The target was a DUF6941 family protein from Bacillus, or possibly one domain of it: MPRISSFMYCAIDDEGNNEMTTSINPDYIPGNYTFYSTFSIVDLKADRSYLLRLEFKDPNEEQVFITEDQKLESPVEDKVKKKHVGVLVNFEYKNVPLKQEGLYTTAVYVDNELIGDFTIPVYKGREDNE

The starting binder was this nanobody, numbered sequentially: QVQLVESGGGLVQAGGSLRLSCAASGFTFSVYDMYWYRQAPGKEREWVAAINSGGSSTRYADSVKGRFTISRDNAKNTVYLQMNSLKPEDTAVYYCNVQAYSFNGDPKEYWGQGTQVTVSA

Computed backbone of the complex, before any changes:
Amino acid sequence: MPRISSFMYCAIDDEGNNEMTTSINPDYIPGNYTFYSTFSIVDLKADRSYLLRLEFKDPNEEQVFITEDQKLESPVEDKVKKKHVGVLVNFEYKNVPLKQEGLYTTAVYVDNELIGDFTIPVYKGREDNE
Amino acid sequence: QVQLVESGGGLVQAGGSLRLSCAASGFTFSVYDMYWYRQAPGKEREWVAAINSGGSSTRYADSVKGRFTISRDNAKNTVYLQMNSLKPEDTAVYYCNVQAYSFNGDPKEYWGQGTQVTVSA
């Protein structure tokens, strides 16, 4: 069964670099916010395909969004050289509605099996009304 | 390809009942929340009911609470709307709906073609 070997939440700075973050701190809640994750899926069998799906849940375990299935396949060249492969996934949480403060989770499914569940705290980031 | 096909609409007298069905295909139905909407002539489409992927949580618009029940059968890839105590103002085309994101962050909504419900006085 494939596994996640790393997962991090990220934000893109003005220079286009991904920076790891431990929280999302919007100026306003409720509001829409863009952030990112990057993660690696390892121990994929090179001779088959898999379906990847992400689900994002709010602090009450209610679905904020779920993705369509994304097919993962190895390149033909890797199939003849390796029995097992990995993929690096970069995902954009584009204009995601954050309606409350608390712990949000990304659940990652491969072939309908949950392979990881990753938390990002969301708290309003400003003490004044800027 | 995602497909949603509604059925079970028709003409019914006020106070009567109808059960709508929506058959889903082209996606893993059991992991998606499902929705019913309706649109009366000359009005905007309005939300009616929602059910989570496992079927354990349901929500309703105030105008239908106590009269309508959403349910699902994940083995049959089907969502239902039981409509009781129907009123003329329930007359509309009823649509089932599923919402998802693509992996490049674009929201996707899928709709059926709808089924007509007409409630006579």

All structures and binding effects here were computed, not measured, and may be mistaken.

The first trial put glutamate in place of the binder's Tyr32, in CDR1, and phenylalanine in place of Tyr101, in CDR3. Tyr32 had touched the target's Ile66 and hydrogen-bonded to Thr67's backbone; Tyr101 had lain against Phe65 and Thr67, pairing backbones with Ile66 and Glu68. Predicted affinity fell sharply. No reliable complex emerged, so the cause was unclear, and the starting design remained the current lead.

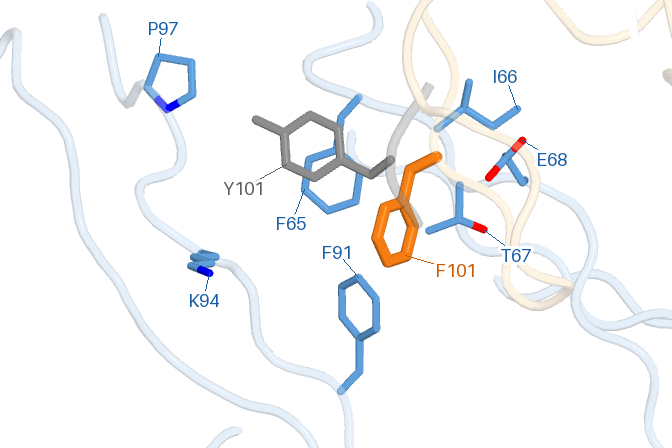
Phenylalanine (orange) in place of Tyr101 (gray), overlaid on the earlier pose, near target residues Phe65 to Glu68 (blue). Throughout, dashed lines are the polar contacts of just the one model drawn; the text goes by what most predictions agree on, which may be fewer bonds.

Next came isoleucine in place of Tyr32 and proline in place of Phe103, whose ring had contacted the target's Leu52, Arg53, Leu54, Thr67, Gln70 and Phe91. The calculation strongly disfavored this pair. It found no dependable pose; proline may have been too short and rigid for that largely hydrophobic patch.

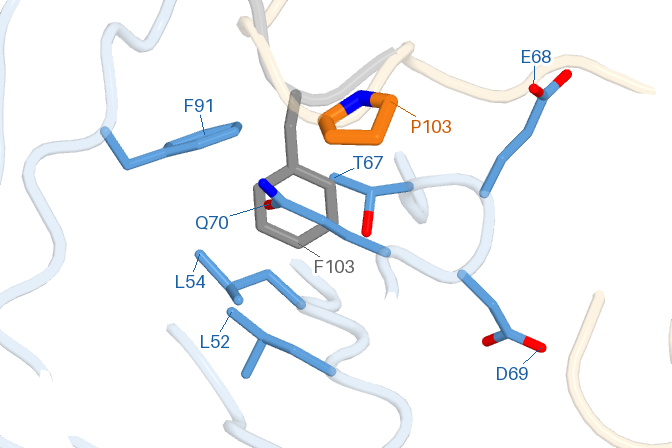
Proline in place of Phe103, with target Leu52, Leu54 and Phe91.

At the same two sites, the third trial put histidine in place of Tyr32 and methionine in place of Phe103. Predicted affinity rose, making this the current lead. His32 kept Ile66 but lost the hydrogen bond, while Met103 kept every partner except Arg53. The binder's Thr28 gained a hydrogen bond to Asp69, and Tyr101 reached the target's Val96. Flexible methionine plausibly suited the patch, though neither mutation was tested alone.

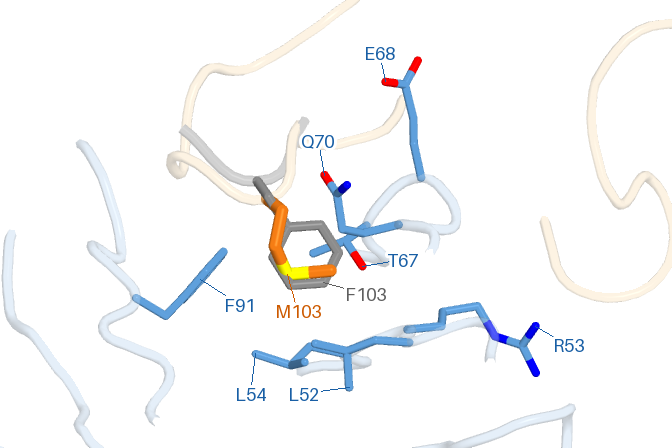
Methionine in place of Phe103, with target Leu52, Leu54, Gln70 and Phe91.

Phenylalanine then went in place of Thr28, Asp69's partner, and threonine in place of Ser102, which had only grazed the target's Thr67, Glu68 and Phe91. This variant came out behind in the prediction. Phe28 rested against the target's Arg53 and Asn112, and Thr102 added little. The binder's Lys108 gained a salt bridge to Glu68, perhaps too little to offset losing the Asp69 bond and Val96 contact.

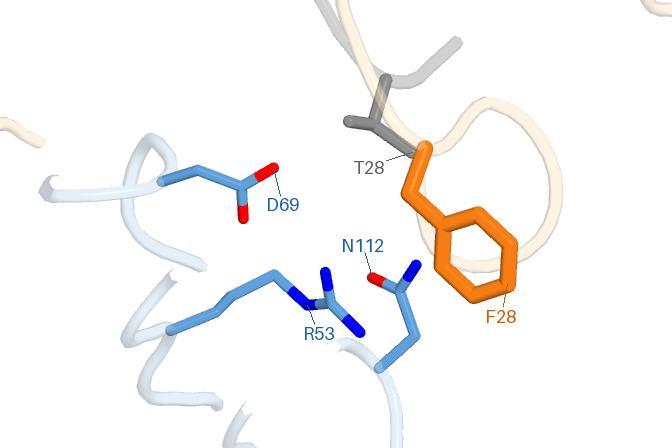
Phenylalanine in place of Thr28, with target Arg53, Asp69 and Asn112.

The fifth trial put phenylalanine in place of Asp33, which had touched the target's Gln63, and histidine in place of Asp106, which had formed a salt bridge with Lys94. Predicted affinity was much lower. The binder could not be placed reliably; removing the negative charge facing that lysine was one possible reason.

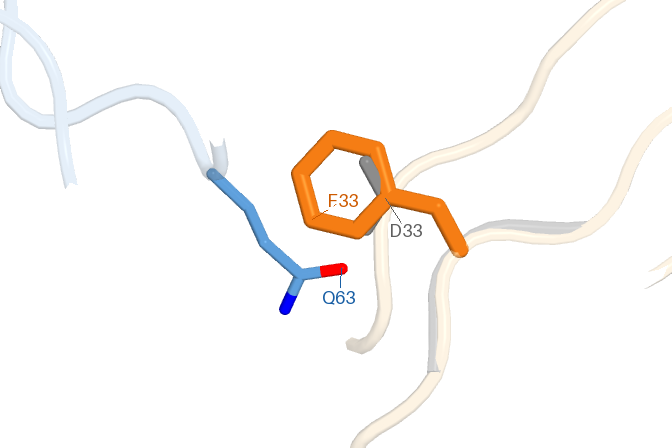
Phenylalanine in place of Asp33, overlaid on the earlier pose, with target Gln63.

Isoleucine in place of Val31 came with phenylalanine in place of Tyr101. Val31 had touched the target's Arg53 and Ile66 and bonded through its backbone to Gln63; Tyr101 by then also hydrogen-bonded to Lys94's backbone. The result was expected to be a far weaker binder. Its pose was uncertain, but phenylalanine lacked the hydroxyl that probably made the Lys94 bond.

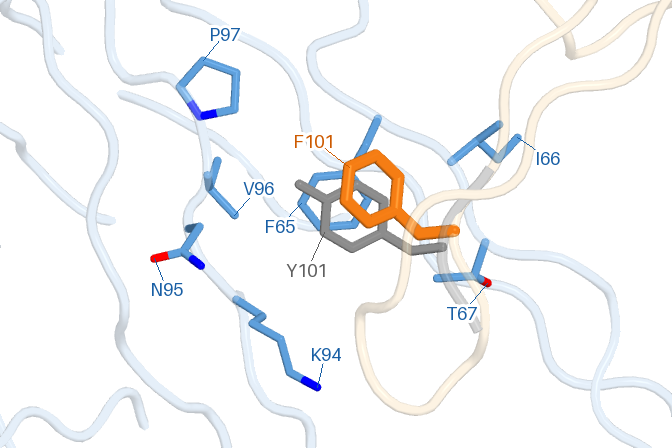
Phenylalanine in place of Tyr101, with target Phe65, Lys94 and Val96.

The seventh trial put tyrosine in place of His32, which had touched only Ile66, and arginine in place of Tyr101, which had lain against Phe65, Thr67 and Val96. The calculation favored it, and it became the current lead. Tyr32 recovered its bond to Thr67's backbone, though Thr28 lost Asp69. Arg101 gave up Thr67 and Val96 but kept Phe65, the backbone pairing and the Lys94 bond, suggesting that a long hydrogen-bond donor could replace the ring.

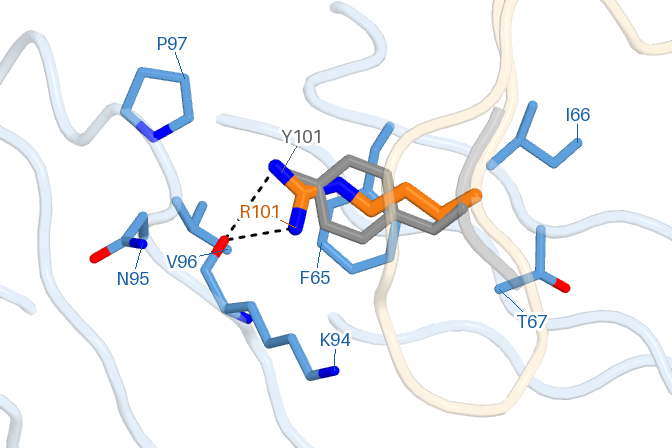
Arginine in place of Tyr101, with target Phe65, Ile66 and Lys94.

Then came lysine in place of Ala100 and glutamate in place of Ser102, both small residues that had merely brushed the target around Thr67. Predicted affinity was lower. Lys100 formed a salt bridge with the target's Glu68, while Glu102 hardly engaged. Placing another acid near Glu68 may have cancelled the benefit.

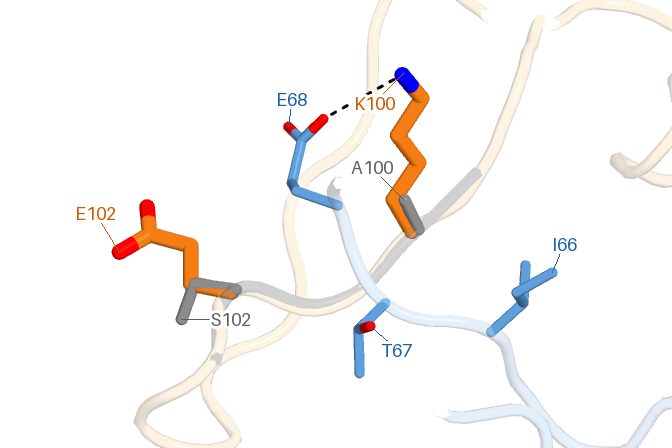
Lysine and glutamate in place of Ala100 and Ser102, with target Ile66, Thr67 and Glu68.

The ninth trial put methionine in place of Arg101, the partner of Lys94's backbone, and phenylalanine in place of Tyr110, which had touched and hydrogen-bonded to the target's Glu68. It came out far behind in the prediction. Met101 kept the backbone pairing and added Thr67, but both side-chain hydrogen bonds vanished, and Asp106 no longer lay snugly against Lys94. New packing apparently could not replace those polar contacts.

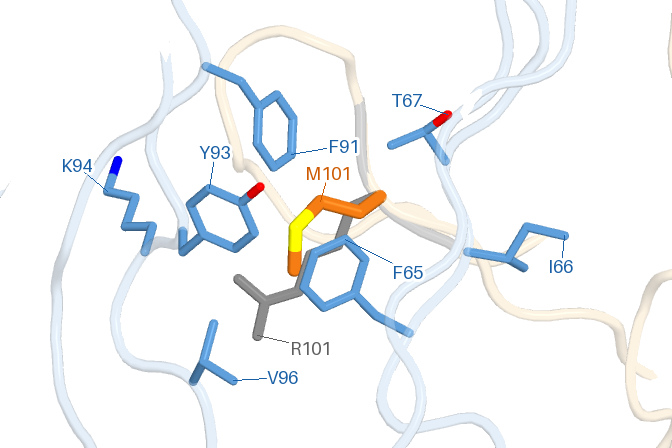
Methionine in place of Arg101, with target Phe65, Thr67 and Lys94.

Valine in place of Ala100 and histidine in place of Ser102 enlarged the two lightly touching residues near Thr67. Predicted affinity dropped steeply. Val100 stayed marginal and His102 hydrogen-bonded to Glu68, while Tyr110 lost its packing there. CDR1 even gained contacts, so the interface did not readily explain so large a drop.

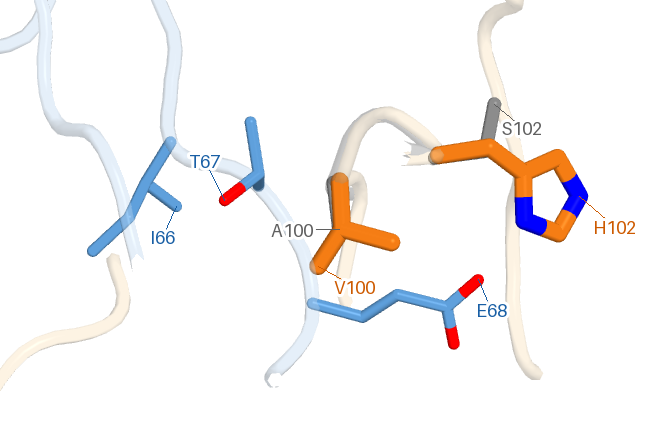
Valine and histidine in place of Ala100 and Ser102, with target Ile66, Thr67 and Glu68.

The eleventh trial put tyrosine in place of both Arg101, beside the target's Phe65 and Lys94, and Met103, on the hydrophobic patch. This was strongly disfavored by the calculation. Tyr101 missed the Lys94 bond this time, and Tyr103 kept only Leu52 and Gln70. Since phenylalanine had fitted at 103, the added hydroxyl may have been unwelcome.

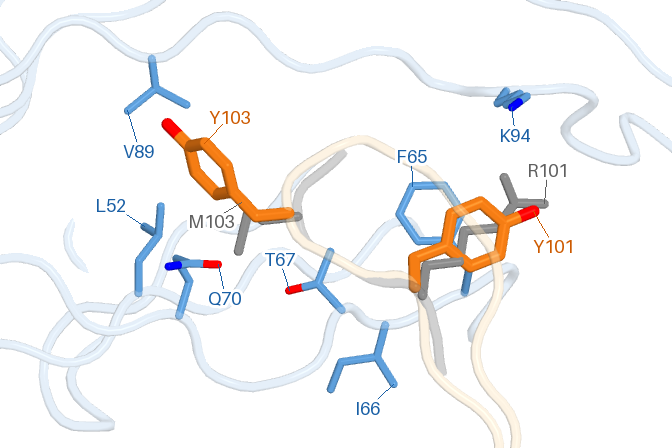
Tyrosines in place of Arg101 and Met103, with target Leu52, Phe65, Gln70 and Lys94.

Serine went in place of Gly105, which had skimmed the target's Phe91, Glu92 and Lys94, along with phenylalanine in place of Tyr110, Glu68's partner. The variant was expected to bind much more weakly. Ser105 gained packing and hydrogen bonds to the backbones of Glu92 and Lys94, but Phe110 nearly left Glu68 and Asp106 lost its packing on Lys94. Tyr110's hydroxyl may have mattered, or the loop may have needed glycine's flexibility.

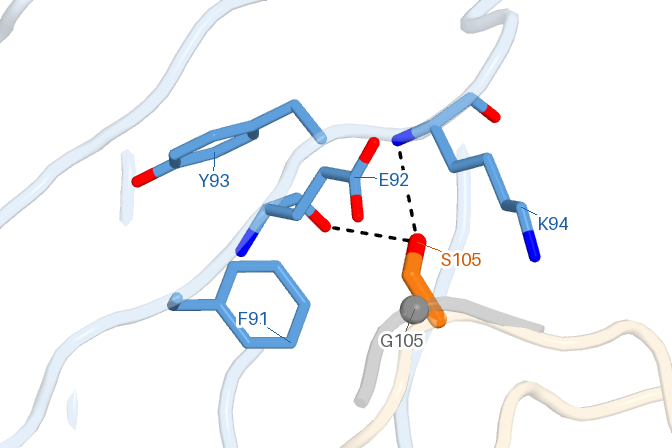
Serine in place of Gly105, with target Phe91, Glu92 and Lys94.

The thirteenth trial put proline in place of Arg101, whose backbone had paired with the target's Ile66 and Glu68, and tryptophan in place of Tyr110, also bonded to Glu68. Predicted affinity fell heavily. No trustworthy pose resulted; proline, lacking a backbone NH, probably disrupted the pairing.

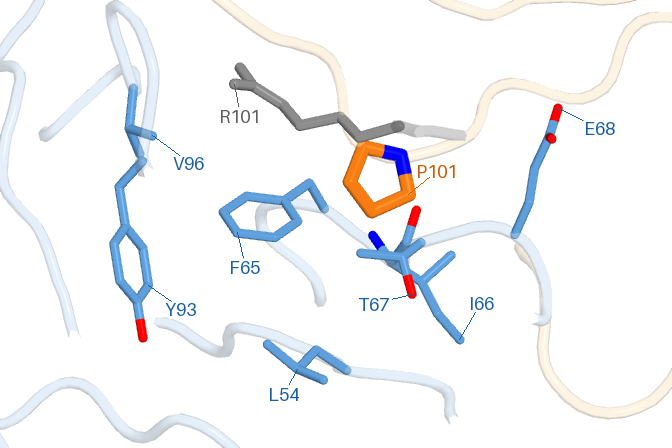
Proline in place of Arg101, overlaid on the earlier pose, with target Phe65 to Glu68.

Phenylalanine in place of Asp33, beside the target's Gln63, was then combined with methionine in place of Arg101, beside Phe65 and Lys94. The prediction put this far behind. Phe33 still touched Gln63, but Val31 lost its backbone bond there. Met101 again missed Lys94's backbone and Asp106's packing loosened, hinting that arginine helped hold this region together.

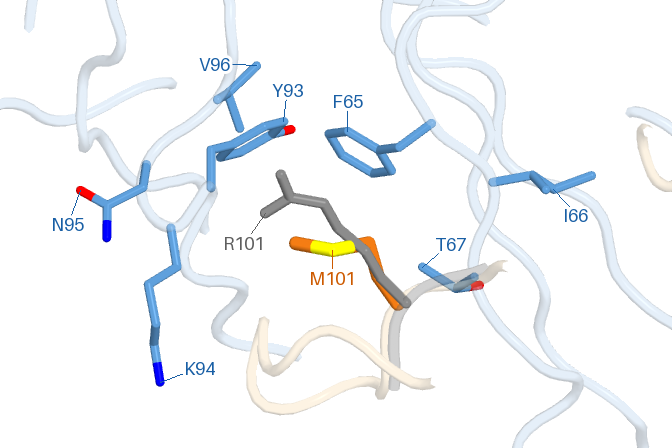
Methionine in place of Arg101, with target Phe65, Thr67 and Lys94.

The fifteenth trial put methionine in place of Val31, which had contacted the target's Arg53, Ile66 and Gln63, and asparagine in place of Asp33, also against Gln63. Predicted affinity was higher, and this became the current lead. Met31 kept Ile66 and the Gln63 bond and reached the target's Tyr109, while Asn33 drew back. Tyr32 took over Arg53, and Thr28 hydrogen-bonded to Asn112. Methionine's reach may have helped, though so might removing aspartate's charge.

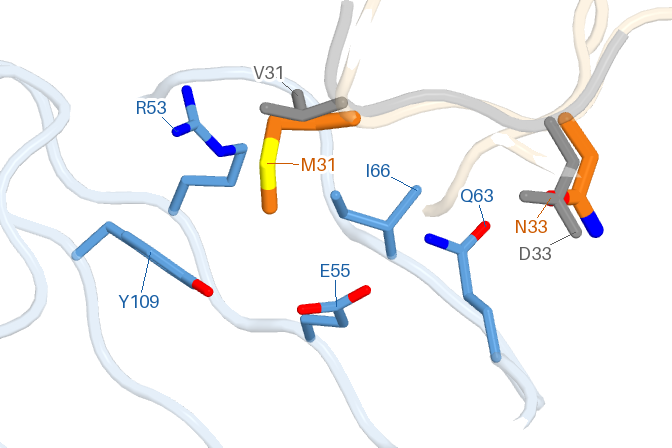
Methionine and asparagine in place of Val31 and Asp33, with target Arg53, Gln63, Ile66 and Tyr109.

Aspartate then went in place of Gly105, near the target's Glu92, and serine in place of Lys108, which had formed a salt bridge with Glu68. The calculation strongly disfavored the pair. No convincing complex formed; repulsion from Glu92 and the lost salt bridge were both plausible causes.

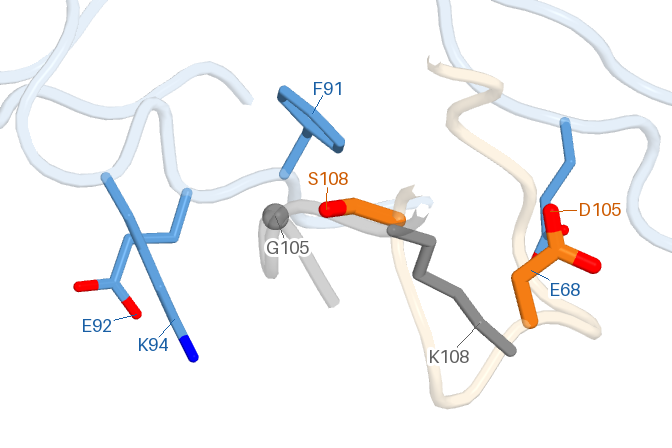
Aspartate and serine in place of Gly105 and Lys108, overlaid on the earlier pose, with target Glu68, Glu92 and Lys94.

The best design thus came from the fifteenth trial, carrying Met31, Asn33, Arg101 and Met103. It had a confidently modelled interface and was expected to be a much stronger binder than the start: QVQLVESGGGLVQAGGSLRLSCAASGFTFSMYNMYWYRQAPGKEREWVAAINSGGSSTRYADSVKGRFTISRDNAKNTVYLQMNSLKPEDTAVYYCNVQARSMNGDPKEYWGQGTQVTVSA

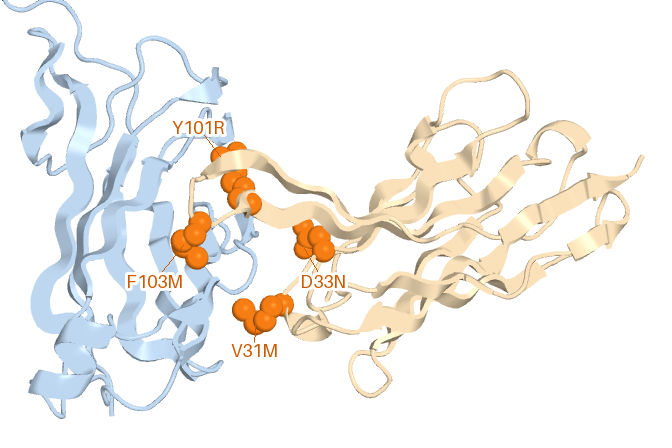
The final complex, with the target pale blue, the binder pale orange and the changed side chains as orange spheres.

What did this target want? The predictions favored a binder whose backbone at 101 paired with the target's Ile66 and Glu68, with a long donor such as arginine reaching Lys94's backbone. At 103 they favored a hydrophobic side chain, especially methionine, against Leu52, Leu54 and Phe91. In CDR1, the preferred design covered Ile66 with Met31 and Tyr32 and hydrogen-bonded to Asn112 through Thr28. Around that core, Asp106 met the target's Lys94, while Lys108 and Tyr110 held Glu68.

The calculation disfavored variants with proline at 101 or 103, nonpolar residues at 101, tyrosine at 103, larger residues at 100, 102 or 105, or the loss of those partners for Lys94 and Glu68. Because mutations always came in pairs, each single-position preference remained an inference.